# Swapping side chains on a minibinder for a DUF1795 protein

The target was a bacterial DUF1795 domain-containing protein.

Target sequence: MKRIATVACILALAGCGKENAVIKESTQSEESPGVGLRRMILATPAGDLSFTPDNEFPKVYGVLTDWRIGERVATIMSLRDGTASLYTTEKFGIIGGQGHESVRQAAVRYVKTAEQFAKTGTPVTEFAYPKNGQVFYYLLAYDSVQLVTGDMTAIERGSDPTRPLFAAAQDVLTELRLITEK

Starting binder: MKKKKLTKKEIKKLRKLFKGFSDKFFLKLLDFFEKYPIKPFDDDDDDPHFVISSDGKYNPFKL

Co-folded model of the target and the binder:
């Protein structure tokens, strides 16, 4: 009984309901662990993760895609070694997905796809969550964090240049879901 | 240090999952998880991934 097409959910996320794009304006008193992990990864230099540029990953070693789902944000994170995690602004998340080969493979493809956007990124030192209708891609370059932005409506229509990166992130999320549904 | 401590078994599983991380960063990760509970998926198994605690209100896989 597969009523909700996973593919349609992936592509139509921004069209869900009238929920405002406003991120929960919580204080620091009950920050979700996913927000903390997202911040920690974004603040960590490549050297602390033992990554240096090579022929396979010359410009970026990781990527985080922040994707708004109603009032919540999901962060799909992968690193060049196949590390894959899901952080959320709620009390749910997944770490260590790279223990599964299907996840590692999707994660590596996702980082390789992000490499193709390294020239379009803008270096940033503050890591805002996207507003309604936006998708933020934080590229973990070896010397900086670079922001690439997408428009959710244009992604759904097929006209946004970042659609391949959104799809690669969704593939990681799909593999993470499959290992958690066993 | 006031949060539930990770077991030695859990730390070994985490080290294996993150063996590519420097020792310095892995220790930062462990310090973080001492503040925020995590657990292996399906407590009784060899499952190689961990779930951050959920109260069941949000799961992007099921929305």

Structures and outcomes were computed, not measured, with each change in binding reflecting how a prediction model scored the interface.

## 1. L17Y/D42E/F61I

The first candidate, L17Y/D42E/F61I, ranked worse than the starting design, which remained the incumbent. In a binder loop, Phe61 had nestled among target Leu86, Phe92, Leu173, Leu176 and Arg177, whereas the smaller isoleucine reached only Thr88 and Phe92. Binder Tyr17 added contacts, and position 42 made no steady ones before or after. Lost hydrophobic packing was a plausible cause, though no swap was isolated.

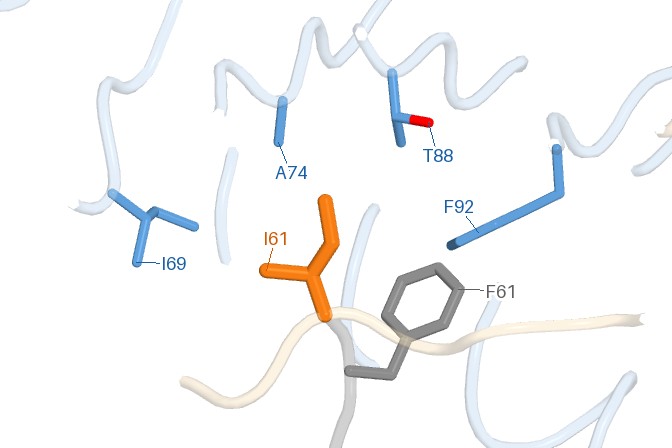
F61I with the old binder laid onto the new pose, showing the old side chain in gray, the new in orange, and target Ile69, Ala74, Thr88 and Phe92 in blue. Only one of the repeated predictions is pictured each time, with dashes for its possible hydrogen bonds; a bond that most other predictions lack is treated as absent in the text.

## 2. L17M

With L17M, predicted affinity decreased. Leu17, in the binder's first helix, had rested against target Gly96 and made a backbone hydrogen bond to Gln98. Methionine is also hydrophobic but longer and more flexible, so shape may have mattered. The candidate's pose was too uncertain to tell.

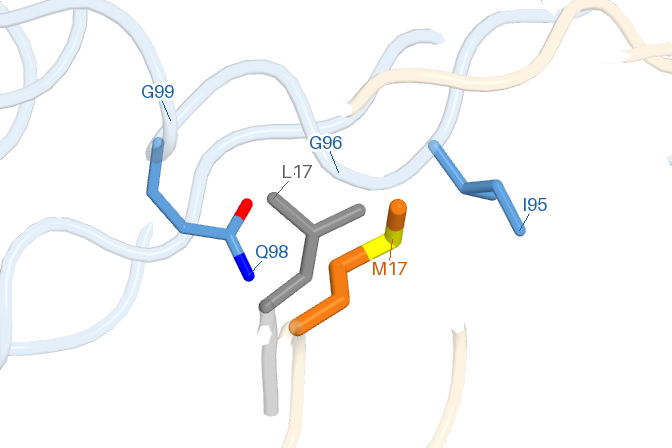
L17M beside target Ile95, Gly96, Gln98 and Gly99.

## 3. L14F/F50Y/Y58H

L14F/F50Y/Y58H was inferior by the score. Binder Phe14, in the first helix, leaned on target Ile95, which leucine had only grazed. On the binder's second strand, Tyr50 kept phenylalanine's packing and backbone hydrogen bond with Ile95, while loop position 58 stayed peripheral. The contacts did not explain the decline.

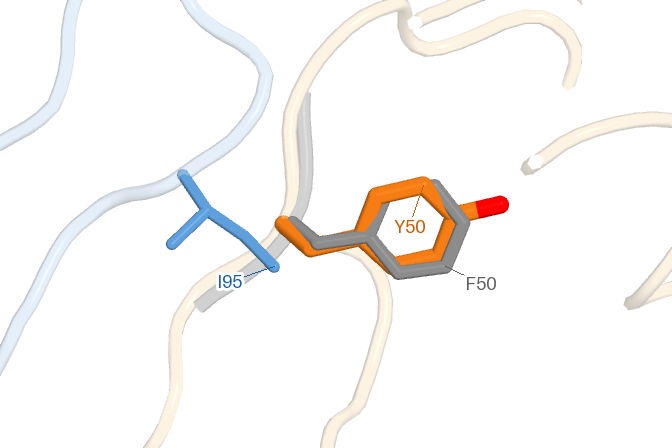
F50Y next to target Ile95.

## 4. F50L

Computed binding went down with F50L. Binder Phe50 had lain against target Ile95 where the two backbones paired, and the leucine version could not be placed reliably. A broad aromatic ring may have supported that pairing better than a smaller, branched side chain.

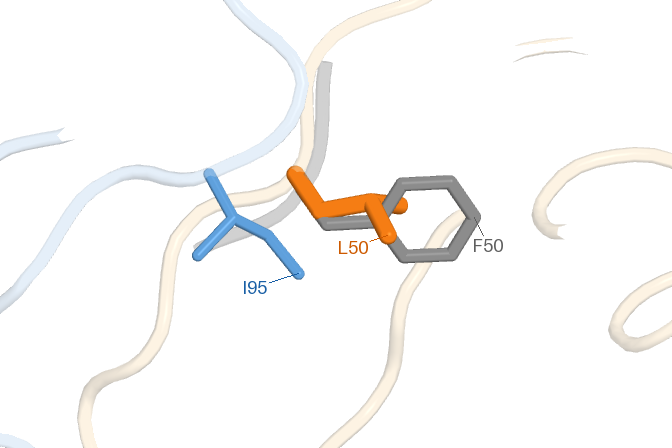
F50L with target Ile95.

## 5. S53Y

The S53Y swap was expected to hurt. On the binder's second strand, tyrosine settled against target Lys91, which serine had merely brushed. However, binder Phe33 lost touch with target Leu37, and binder Phe41 with target Thr180. Accommodating the ring may have cost more elsewhere than it gained locally.

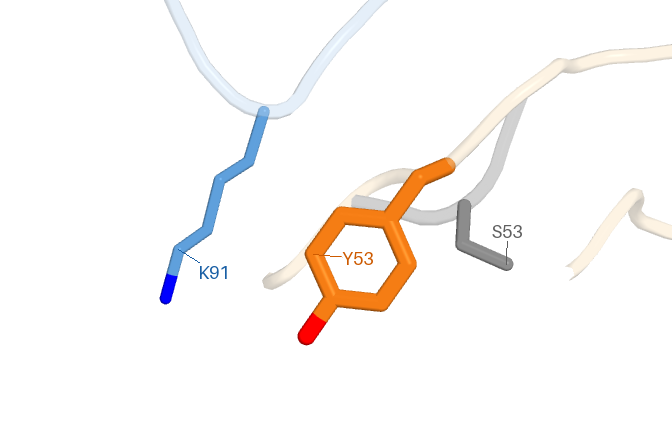
S53Y beside target Lys91.

## 6. L17V/Y36L/N59F

L17V/Y36L/N59F ranked far worse. It shortened the binder side chain facing target Gly96 and altered two loop residues, Tyr36 and Asn59, which had met target Pro33 and Phe92 respectively. Valine's poor fit in helices could have contributed, but without a trustworthy pose or separate swaps, the cause stayed open.

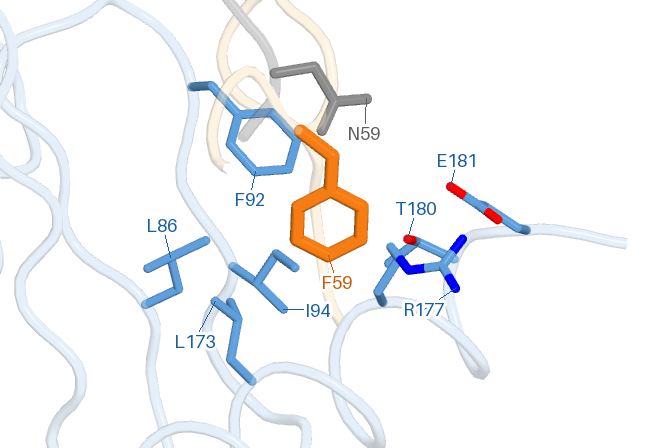
N59F among target residues including Leu86, Phe92, Ile94 and Arg177.

## 7. S22K/Y36R/S53D

Predicted affinity fell sharply with S22K/Y36R/S53D. Binder loop residue Ser22 had hydrogen-bonded to the backbone of target Asp48, while binder Tyr36 covered target Pro33 and binder Ser53 sat near target Lys91. No dependable pose emerged. Charged replacements may have suited these sites poorly, although their individual effects were unknown.

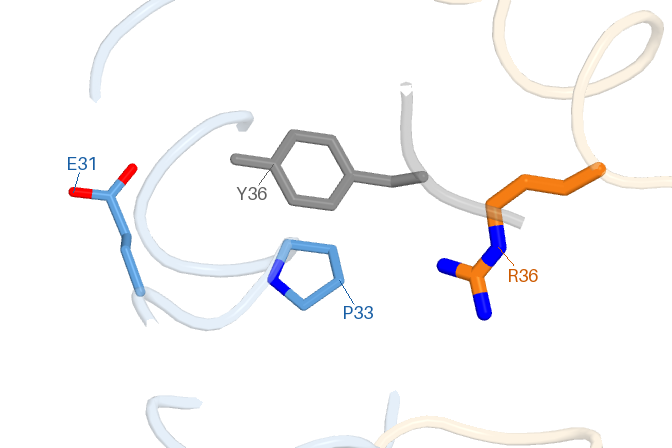
Y36R near target Glu31 and Pro33, with the variant laid onto the earlier design's pose.

## 8. H49D

H49D ranked below the incumbent. Binder loop residue His49 had touched target Gly96 and Ile179 and hydrogen-bonded to His100. Aspartate kept only glancing contacts, and the binder also lost packing against target Leu37 and Thr180. A short, charged side chain was probably a poor substitute for a ring on this partly nonpolar surface.

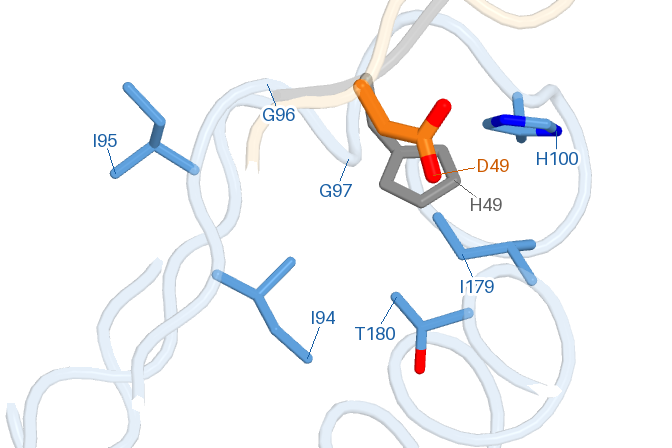
H49D amid target residues including Gly96, His100 and Ile179.

## 9. F32S

F32S lowered computed binding. From the binder's second helix, Phe32 had covered target Pro33, Gly36 and Leu37. Small, polar serine would likely leave that hydrophobic patch exposed, though the candidate's placement was uncertain.

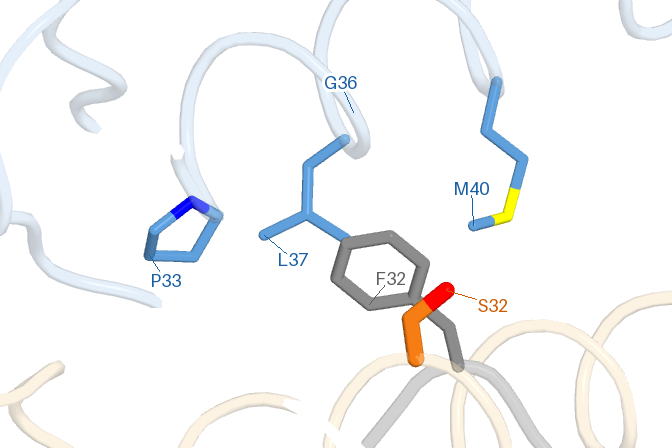
F32S facing target Pro33, Gly36, Leu37 and Met40.

## 10. F18R

By the score, F18R was far inferior. Binder loop residue Phe18 had only skimmed target Thr83, Gly96 and Gln98, so its contacts hardly explained the drop, and the new pose was unreliable. The ring may have supported the binder's own fold, or arginine may have brought charge into a sheltered space.

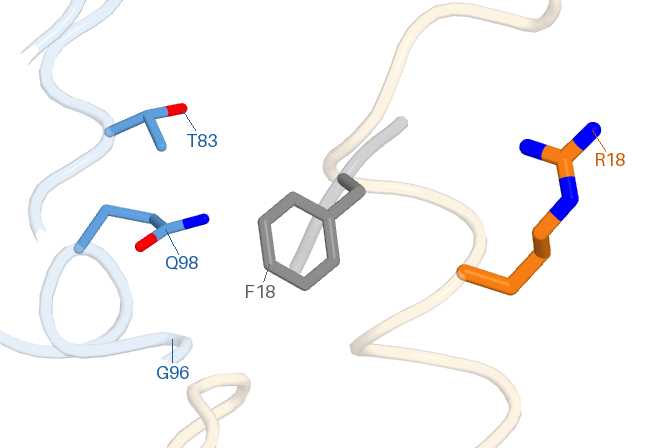
F18R near target Thr83, Gly96 and Gln98, with the variant laid onto the earlier design's pose.

## 11. D47N

With D47N, predicted affinity increased greatly, and this candidate became the incumbent. Binder loop residue Asp47 had formed a hydrogen bond with target His100 and a salt bridge with Lys182. Asparagine gave up both and rested against target Gly99. Meanwhile, binder His49 gained packing with target Ile94 and a hydrogen bond to Thr180. Binder Phe61 also reached Thr180, while binder Asn59 left target Phe92.

Asp47 had ended a run of aspartates, so removing its charge may have eased repulsion and let the loop settle differently. A modelled salt bridge is not always worth keeping.

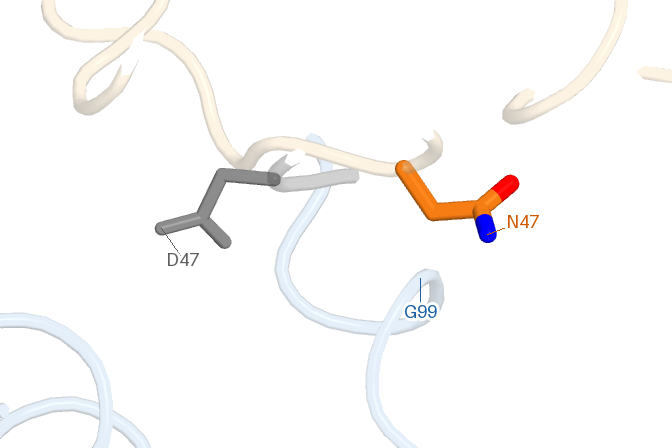
D47N beside target Gly99, with the old binder laid onto the new pose.

## 12. F32L/I38V/I52V

Built on the D47N incumbent, F32L/I38V/I52V ranked far worse. Binder Phe32 had spanned target Pro33, Gly36, Leu37 and Met40. On the binder's strands, Ile38 had grazed target Ile95, and Ile52 had met target Pro33 and Gly93. Every swap trimmed a hydrophobic side chain, perhaps removing too much bulk together, but there was no reliable pose to check.

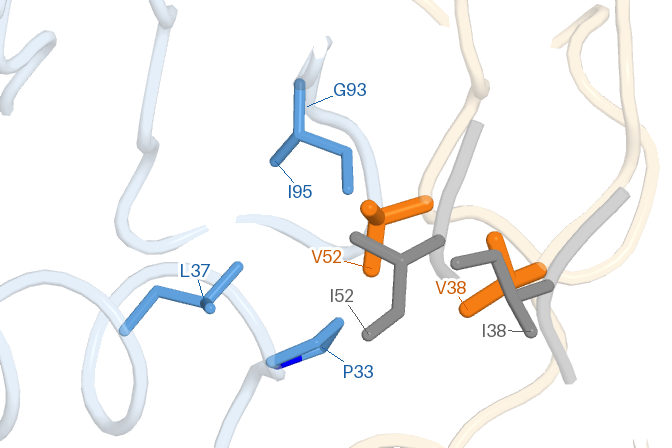
I52V and I38V with target Pro33, Leu37, Gly93 and Ile95.

## 13. L17S

L17S was expected to hurt considerably. Binder Ser17 preserved the backbone hydrogen bond to target Gln98 but lost leucine's packing against Gly96, which binder Phe18 now contacted. The backbone bond apparently was not enough. Together with L17M, this suggested that leucine's particular size and shape mattered.

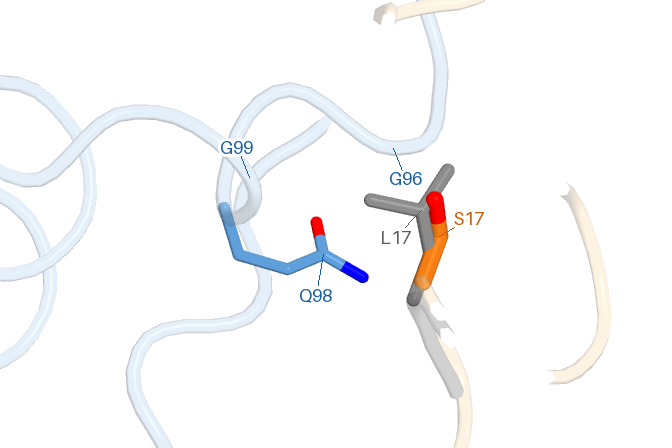
L17S alongside target Gly96, Gln98 and Gly99.

## 14. F50A

Computed binding dropped steeply with F50A. Alanine removed the binder ring that had covered target Ile95, and the complex could not be modelled with confidence. Alanine can still make backbone hydrogen bonds, so this result, like F50L, pointed to a need for the large side chain.

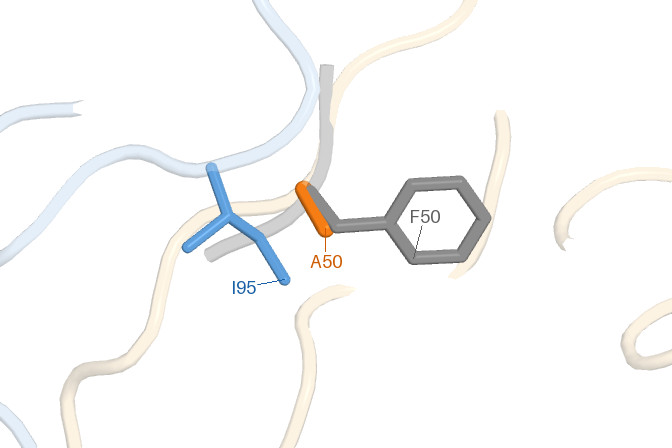
F50A opposite target Ile95.

## 15. L17N/F25H/L29E

The L17N/F25H/L29E candidate ranked far below the incumbent. In the binder's second helix, Phe25 had fitted among target Met40, Ile41, Thr44 and Leu49, with binder Leu29 also touching Met40. Making these residues and binder Leu17 more polar probably undermined hydrophobic packing. The pose was unresolved, and no single swap could be blamed.

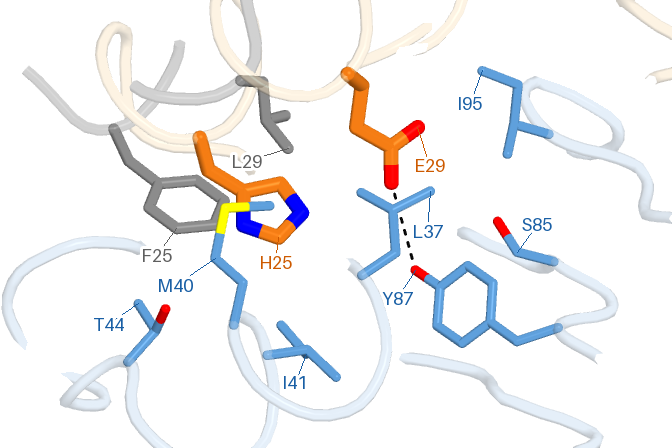
F25H and L29E near target residues including Leu37, Met40, Ile41 and Thr44.

## 16. F33L/V51I/I52V

F33L/V51I/I52V was superior by the score and became the incumbent. Leu33, in the binder's second helix, maintained contact with target Ile95. Binder Ile51 reached target Ile94, where the shorter valine had only brushed Gly93. Binder Val52 kept the backbone hydrogen bond to Gly93 and lay against target Pro33 and Ile95, while binder Phe18 gained contact with target Gly96.

Redistributing hydrophobic bulk may have improved the fit, but the credit belonged to the set. I52V had also appeared in candidate 12, with the opposite outcome.

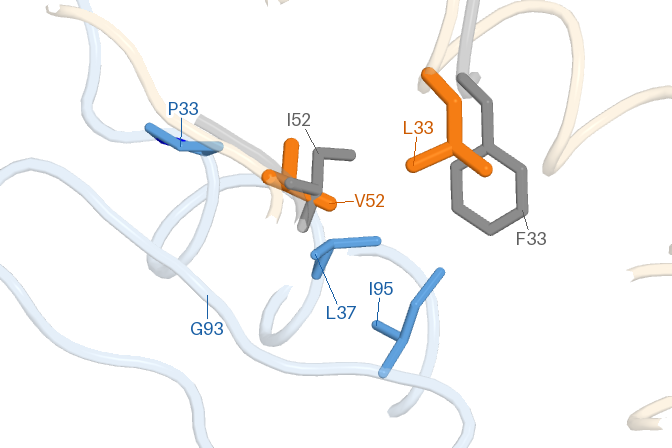
I52V and F33L with target Pro33, Leu37, Gly93 and Ile95.

## The resulting design

The best design was candidate 16, carrying F33L/D47N/V51I/I52V. It ranked far better than the start, and its interface was predicted with confidence.

Final binder: MKKKKLTKKEIKKLRKLFKGFSDKFFLKLLDFLEKYPIKPFDDDDDNPHFIVSSDGKYNPFKL

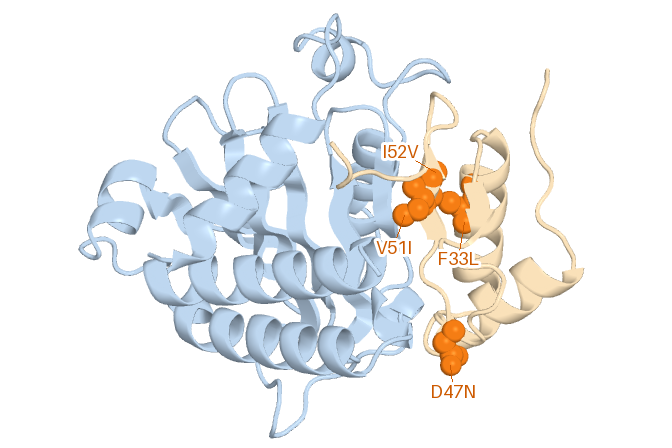
The whole final complex, with the target pale blue, the binder pale orange and the F33L/D47N/V51I/I52V side chains as orange spheres.

## What this target wants from a binder

The predictions favored a binder strand paired with the backbone of target Gly93 and Ile95, surrounded by hydrophobic side chains. Phenylalanine was preferred at binder position 50, with Ile51 and Val52 favored as a set with Leu33. Binder Phe25 and Phe32 covered the target surface around Leu37 and Met40, binder Leu17 fitted against target Gly96, and binder Phe61 lay among target Leu86, Ile94, Leu173 and Leu176. In the binder's acidic loop, the predictions preferred neutral Asn47 and the packing and hydrogen bonding of His49.

They disfavored shrinking binder Leu17, Phe32 or Phe50, putting charge at positions 18 or 49, and adding a bulky ring at 53.